Target, acylphosphatase from a Gammaproteobacteria bacterium: MFHWRYIYSLGNNTYTLSLFIKKHIKVFGKVQGVGYRFWLQTFAIKYGVSGWVKNTTTGEVEALLVGEEEVITNLIEQCYMGPSESNVKYILVDNFKGNCEIKSFEILSTD

Starting nanobody, numbered sequentially along the chain: QVQLQESGGGLVQAGGSLRLSCAVSGSIFYISSMGWYRQAPGKQREFVASIRSSGSTRYRDSVKGRFTISRDNAKNTVYLQMNSLKPEDTAVYYCNAFVYESSEPPLLQPYWGQGTQVTVSS

The two are predicted to dock like this:
């Protein structure tokens, strides 16, 4: 599990800027062949989220989302909407425990 | 199990205001967010506003400055104050909660109310 937050002081006050987190998600439903990966990449880049997205051989979309906690949480909820041709049944959301040095958001090849 | 019940819809003239309420009941466990979506006939359901337990809010761009989402934690109720209503706001408004189910790995699931009609006449 990886997260960090900035703490800084201004006078007698301490401020927390953000908590960065890593979430591994698997999206089930009609989510392949409908532009889902491109849709997610577009929104990830727009929101400053790094990581990757790919199709699985069993029909899911799998992604690693790295960024500010509130941004990641909102993006995962938006994944239920998806592109217009998609139909999401459910999303598994897990903490990612490995290392991720990615600064961009990439579409990876199918497993 | 979470159940959501909307109220406060109705007919209003353009420029008017409405306040929607959504009562949340049942086994309320690990709510990620609560909010409002809307759906006009023949269109996809679209996001309107959401609020997290932290109090952080998010709005669809077209409603920013006109709509305000709030929560009364003591009553497990979420509200949508809709001001300066336009005919384009006409839709069925659905209360929503995103809940993490107790599973391995955790399953994120949306819950929906039955909807309340908002009609804005010109």

All structures and binding effects described here were computed, and none was measured.

## Round 1

Predicted effect on affinity, S56R+L107I: beneficial. In the binder's CDR2, S56 had hydrogen-bonded to the target's helical E70. R56 lay against that glutamate instead, bringing positive charge near it, and binder R52 also came to rest on E70. In CDR3, I107 kept leucine's contacts with target strand residues Y90 and L92. This comparison could not divide the credit, and both mutations were carried forward as the current lead.

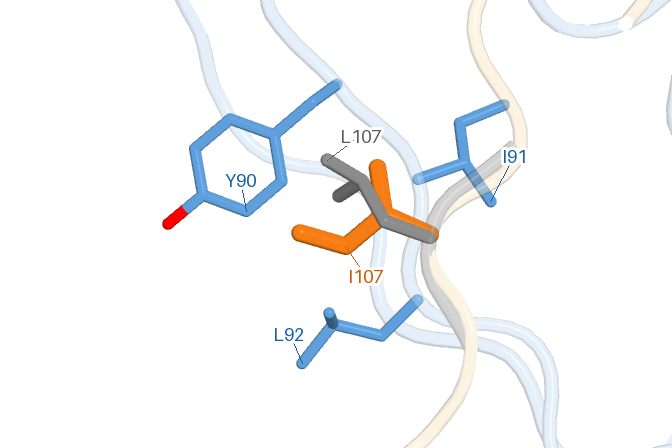
L107I beside target Y90, I91 and L92, with the old side chain gray, the new one orange and target residues blue. Here and below, any dashes link polar atoms that lie close in one sampled model; the discussion ignores those that don't recur across predictions.

## Round 2

After P105L+L108P, the binder showed a large predicted loss in affinity relative to the current lead, and could not be placed reliably. In CDR3, P105 had rested on target L92 and D94. L108 had nestled against target I76, E77 and Y80, while its backbone hydrogen-bonded to Y80 and the I91 backbone. Proline lacks an amide hydrogen and may have disrupted that pairing, although P105L could also have contributed.

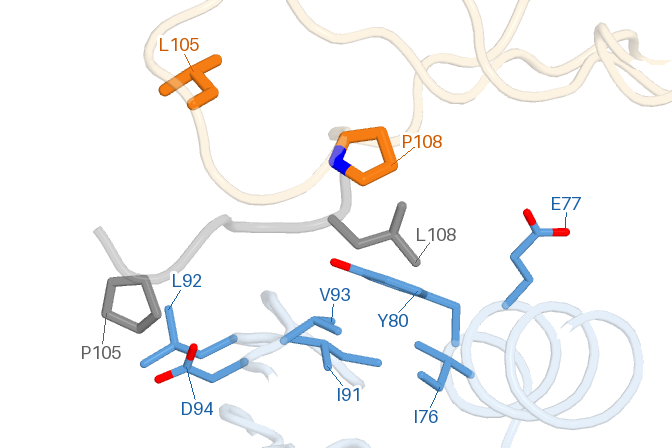
L108P and P105L, with the variant laid onto the earlier design's pose, near target I76, E77, Y80 and I91 through D94.

## Round 3

In the R52H+P105K+P106E variant, the binder's modelled hold on the target was much weaker, and its position changed. R52 had formed salt bridges with target E70 and E77 and a hydrogen bond with N74; the shorter, mostly neutral histidine kept only the contact with T73. K105 found no lasting partner, whereas E106 preserved proline's backbone bond to target V93. Losing the charge pairs was one likely cost.

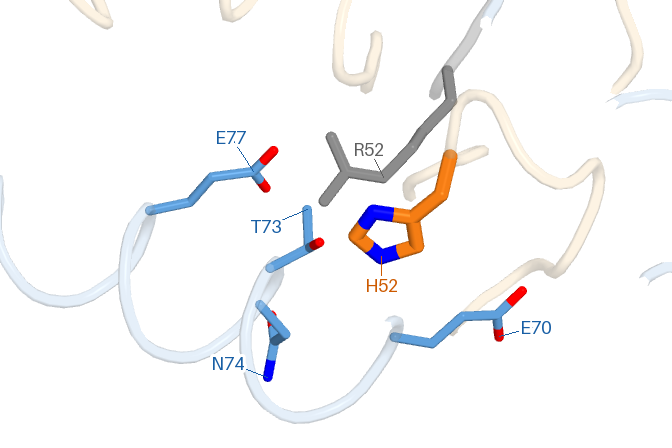
R52H with target E70, T73, N74 and E77.

## Round 4

With S32H+R52Y in place, the target was predicted to be engaged far worse than by the current lead. In CDR1, S32 had hydrogen-bonded to target E77. H32 and Y52 both settled against target T73 as the binder moved, leaving that bond and R52's salt bridges unreplaced. The rings seemed poor substitutes on this acidic helix face.

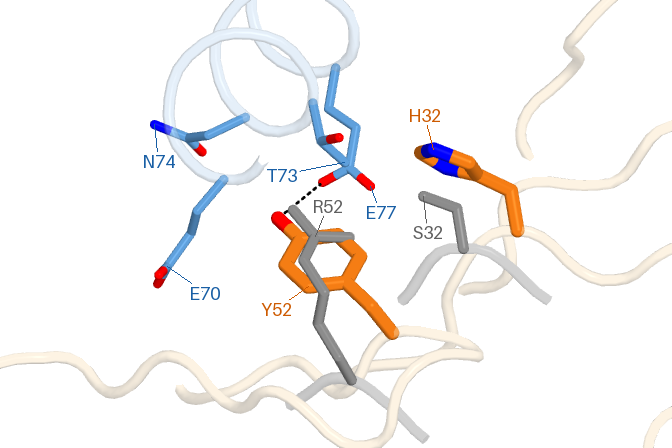
R52Y and S32H with target E70, T73, N74 and E77.

## Round 5

Predicted effect on affinity, Y100M: strongly detrimental. Methionine in CDR3 still touched target V93, as tyrosine had, and binder R52 traded some close contact with target E70 for N74. These small changes did not explain so large a drop. Tyrosine may have supported the loop's shape in a way that a flexible chain could not.

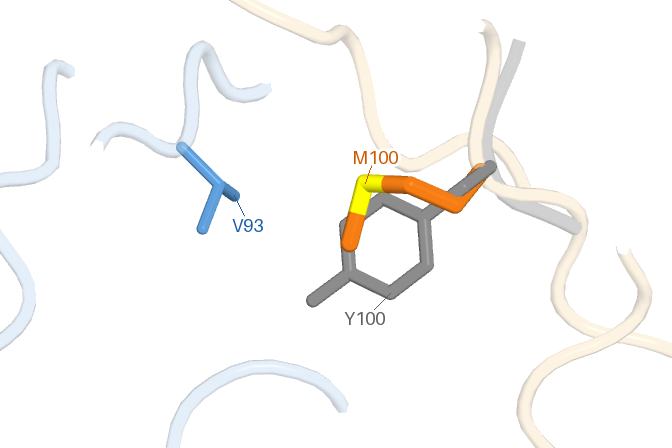
Y100M beside target V93.

## Round 6

After S33Y+P106R+P110M, the binder lost predicted affinity relative to the current lead. CDR1's S33 had hydrogen-bonded to target E77, which Y33 only grazed. In CDR3, R106 kept the backbone bond to target V93 and added side-chain contact, while M110 stayed against target Y80 and added a backbone hydrogen bond. Binder R56 gained a salt bridge to E70, but R52 lost its contacts with E70 and T73. The losses along the helix apparently outweighed the gains.

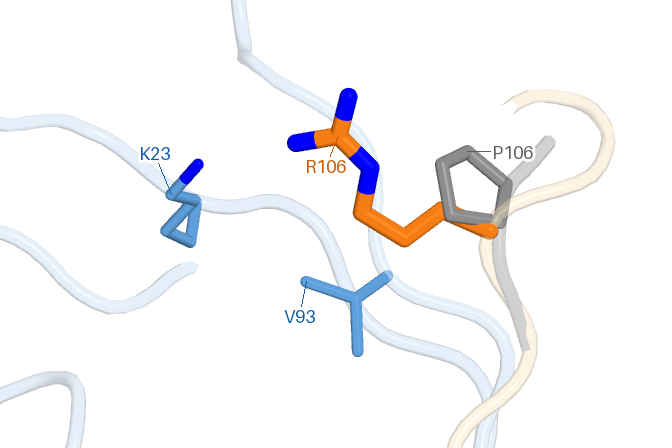
P106R with target K23 and V93.

## Round 7

In the S32K+Y100F variant, the binder's computed hold on the target was weaker. K32 lay against target T73, giving up serine's bond to E77 without forming a salt bridge. F100 still met target V93, and binder P106 moved against it too, but P105 came away from target L92 and D94. Either mutation could have been responsible.

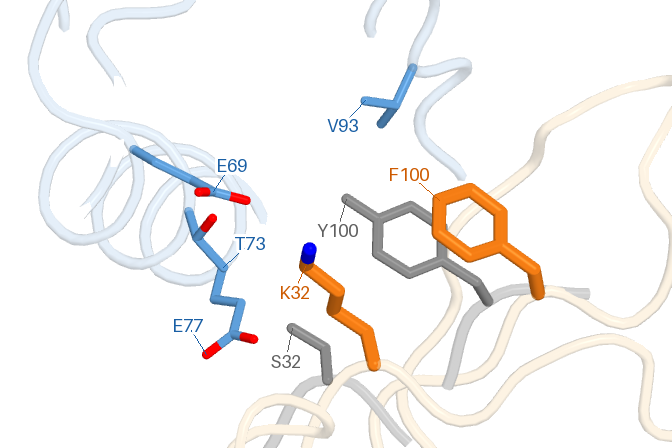
S32K and Y100F with target E69, T73, E77 and V93.

## Round 8

With R58K+P105N+P110Y in place, modelled engagement of the target was worse than with the current lead. CDR2's R58 had leaned on target N74 and hydrogen-bonded to it, but lysine hardly reached it. N105 only brushed target L92, where proline had covered L92 and D94. Y110 stayed against target Y80, and binder P106 gained contact with V93. The thinner contacts at 58 and 105 offered a plausible explanation.

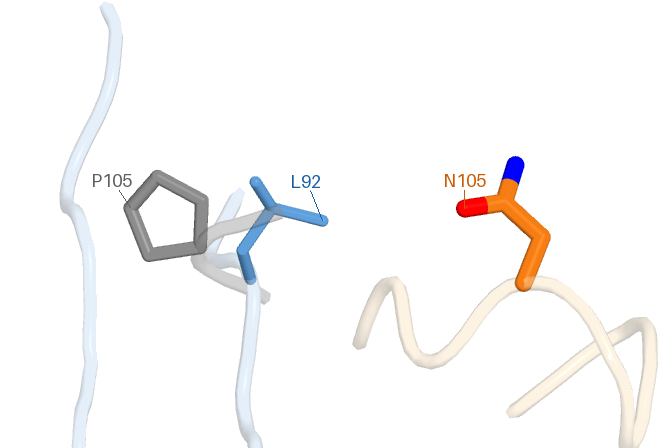
P105N near target L92, with the old binder laid onto the new pose.

## Round 9

Predicted effect on affinity, R56S+P110D: strongly detrimental. No trustworthy binding arrangement emerged. R56 had lain against target E70, and P110 against the ring of target Y80. The mutations removed a positive charge beside an acid and put a carboxylate where a nonpolar ring had sat, and either might have been costly.

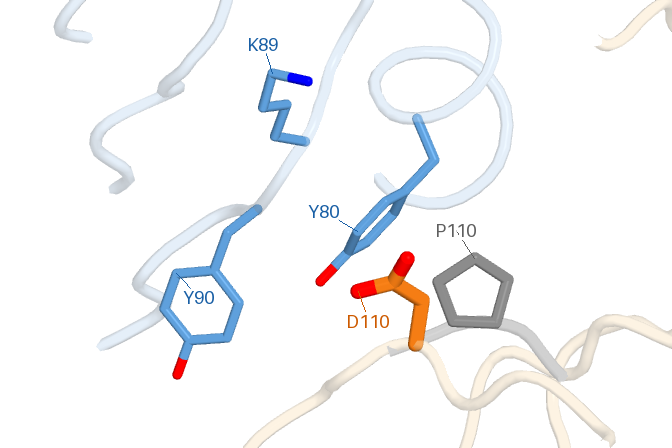
P110D with target Y80, K89 and Y90.

## Round 10

After R56S alone, the binder showed a predicted loss in affinity relative to the current lead. Serine scarcely reached target E70, and binder R52 no longer rested against it. This reversal supported a real contribution from R56 in round 1, probably through its length and charge. The drop was milder than in round 9, implicating P110D in the additional damage there.

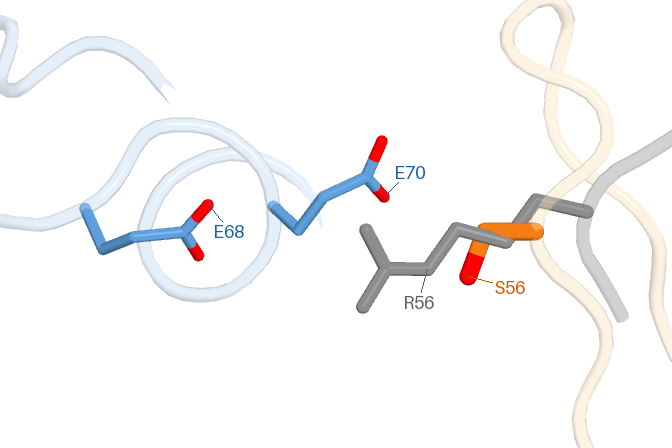
R56S with target E68 and E70.

## Round 11

In the S32R+S33Y+L108V variant, the binder's predicted hold on the target was much weaker, with no dependable model of the complex. Both serines that had hydrogen-bonded to target E77 gave way to bulky residues. The shorter valine may also have reached less well toward target I76, E77 and Y80 than leucine had. The three effects could not be separated.

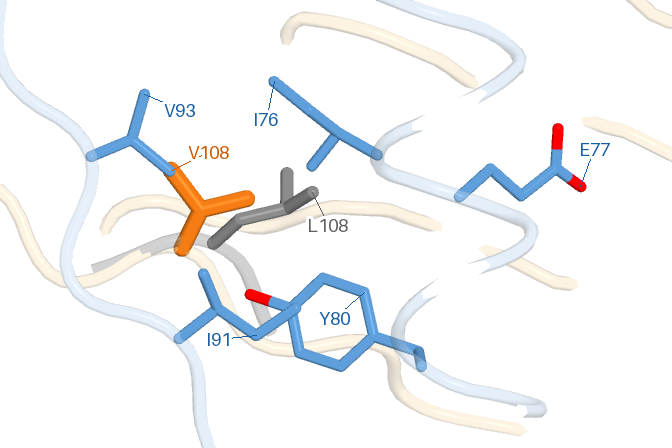
L108V with target I76, E77, Y80, I91 and V93.

## Round 12

With R52K+L108Y in place, computed engagement of the target was far worse than with the current lead, and the binder's placement was uncertain. Lysine kept the charge at 52 but lacked the broad guanidinium group with which arginine had linked target E70, N74 and E77. Tyrosine brought a larger side chain to leucine's site beside target I76 and Y80. This round alone could not assign the loss to either.

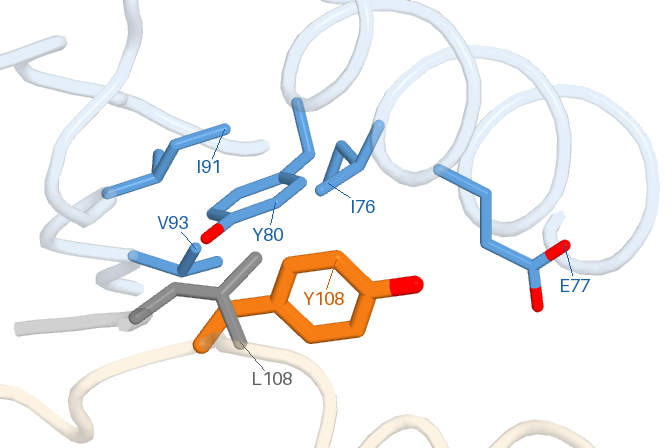
L108Y with target I76, E77, Y80, I91 and V93.

## Round 13

Predicted effect on affinity, F98S: strongly detrimental. F98, early in CDR3, had lain across target E77 and Y80, and with serine there the complex could not be modelled with confidence. As the only change, this suggested that the helix needed a large nonpolar surface here, which a small polar residue could not supply.

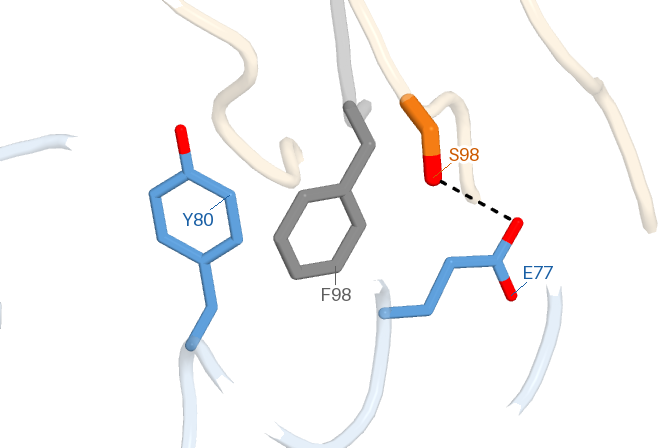
F98S with target E77 and Y80.

## Round 14

After Q109R, the binder showed a predicted gain in affinity over the current lead. Arginine at this CDR3 position only skimmed target Y80, K89 and Y90, as glutamine had. The visible difference lay elsewhere, in a new salt bridge from binder R56 to target E70, so the benefit may have been indirect. Q109R joined the current lead.

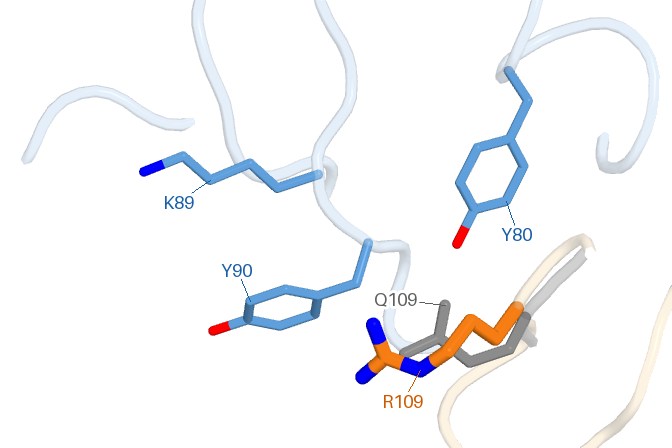
Q109R with target Y80, K89 and Y90.

## Round 15

In the I107Q variant, the binder's modelled hold on the target was much weaker. Glutamine still lay against target Y90 and L92, but placed a polar amide on a largely nonpolar patch that leucine and isoleucine had both occupied. That mismatch was the likely cost. Farther away, binder R58 lost its hydrogen bond and other contact with target N74.

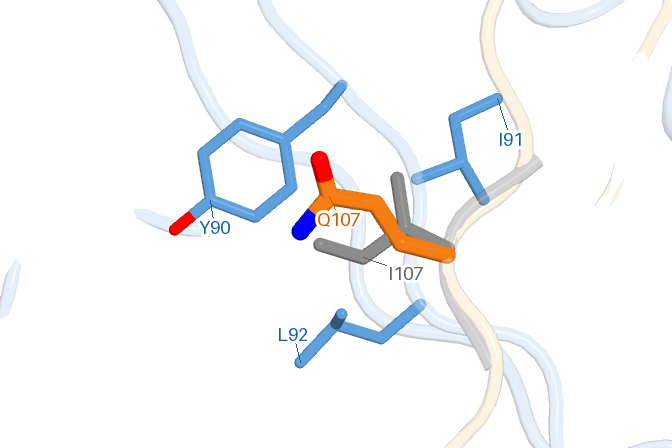
I107Q with target Y90, I91 and L92.

## Round 16

With R52Y+R109Y in place, the target was predicted to be engaged worse than by the current lead. Y52 touched target T73 and hydrogen-bonded to N74, and binder S54 gained a bond to E70, but R52's salt bridges were gone. Y109 remained peripheral, near target Y80 and K89, while binder L108 lost side-chain contact with Y80. Neutral hydrogen bonds apparently did not make up for these losses.

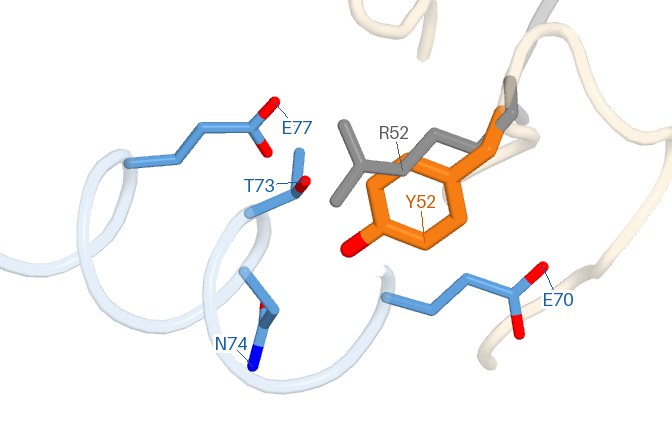
R52Y with target E70, T73, N74 and E77.

## Round 17

Predicted effect on affinity, R109T+P110D: strongly detrimental. The binder again found no credible position. R109 had made only glancing contacts, whereas P110 had sat against target Y80. The result echoed round 9 and cast more suspicion on aspartate at 110, although threonine also removed the arginine that had helped in round 14.

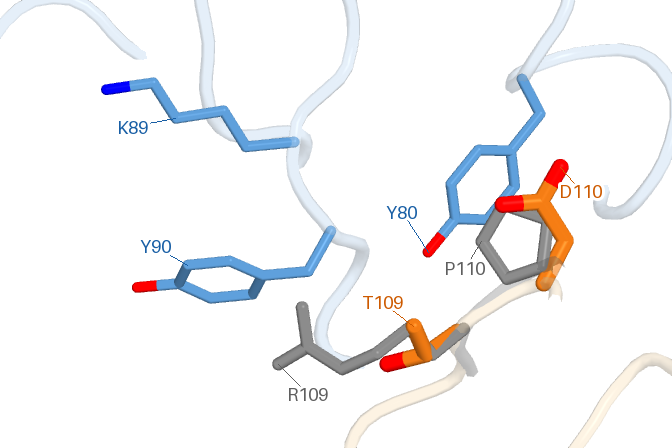
R109T and P110D with target Y80, K89 and Y90.

## Round 18

After Y30S+S103G+L108Y, the binder showed a predicted gain in affinity over the current lead. Positions 30 in CDR1 and 103 in CDR3 had no persistent target contact before or after. Y108 kept leucine's backbone bonds to target Y80 and I91 and its contacts with I76 and E77. It gave up side-chain contact with Y80, but reached T73 and hydrogen-bonded to E77, while binder S32 lost its own E77 bond.

Tyrosine was the most visible candidate for the gain, though the other mutations might have altered loop shape. Its tolerance here also pointed toward R52K as the problem in round 12, albeit in a different background. All three mutations entered the current lead.

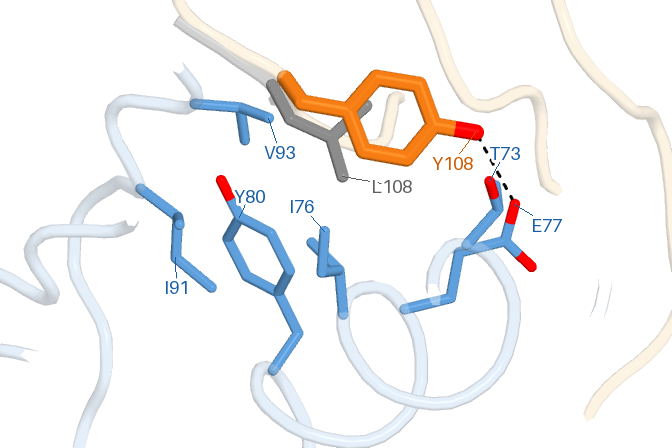
L108Y with target T73, I76, E77, Y80, I91 and V93.

## Round 19

In the P105A+Y108D variant, the binder's computed hold on the target was much weaker. The binder sat differently, and neither new residue stayed in contact. Binder Y100 and P106 also let go of target V93, and I107 left L92. Aspartate may have been repelled by target E77, where tyrosine had formed a hydrogen bond, while alanine may have loosened the loop.

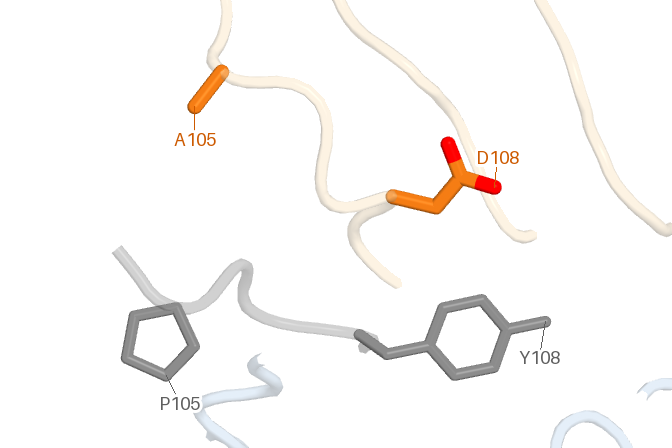
Y108D and P105A, with the old binder laid onto the new pose and no target residue close enough to be drawn.

## The final design

The best design came from round 18 and carried Y30S+S56R+S103G+L107I+L108Y+Q109R. It was predicted to bind far better than the starting nanobody, with a confidently modelled interface.

Final sequence: QVQLQESGGGLVQAGGSLRLSCAVSGSIFSISSMGWYRQAPGKQREFVASIRSSGRTRYRDSVKGRFTISRDNAKNTVYLQMNSLKPEDTAVYYCNAFVYESGEPPIYRPYWGQGTQVTVSS

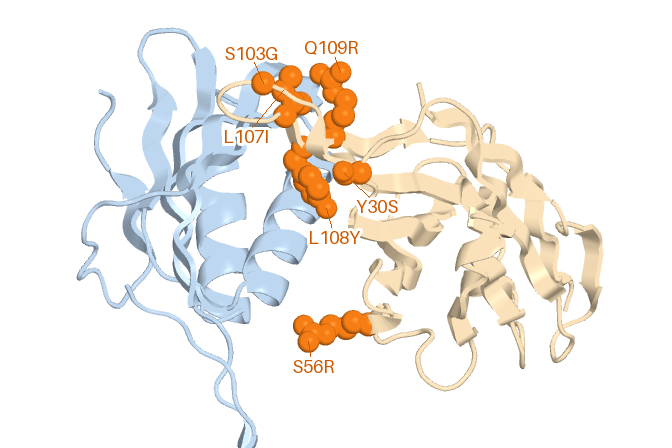
The whole final complex, with the target pale blue, the binder pale orange and side chains that differ from the start as orange spheres.

## What the predictions favored

Along the target's acidic helix, the predictions favored long, positive side chains from CDR2: R52 linking E70, N74 and E77, and R56 pairing with E70. Binder R58 lay against target N74, and the small S33 hydrogen-bonded to E77. Every variant that replaced R52 fared worse, even with lysine, though each carried other mutations too.

Around target Y80 and the neighboring strand, the models preferred aromatic and nonpolar CDR3 residues: F98 against E77 and Y80, Y100 against V93, P105 over L92 and D94, I107 on Y90 and L92, and P110 against Y80. The backbones of binder residues 106 and 108 paired with target V93 and I91. Position 108 accommodated leucine or tyrosine, the latter adding a hydrogen bond to E77. Arginine was favored at 109 despite little direct contact. Binder framework residues Y37 and W112 covered target M81, and Q44 met S84, but these were never varied.

The clearest changes to avoid, each predicted to be harmful alone, were polar residues replacing F98 or I107, methionine at 100 and serine at 56. Combined mutations also argued, less directly, against aspartate at 108 or 110, proline at 108, bulky residues at 32 or 33, and replacing P105.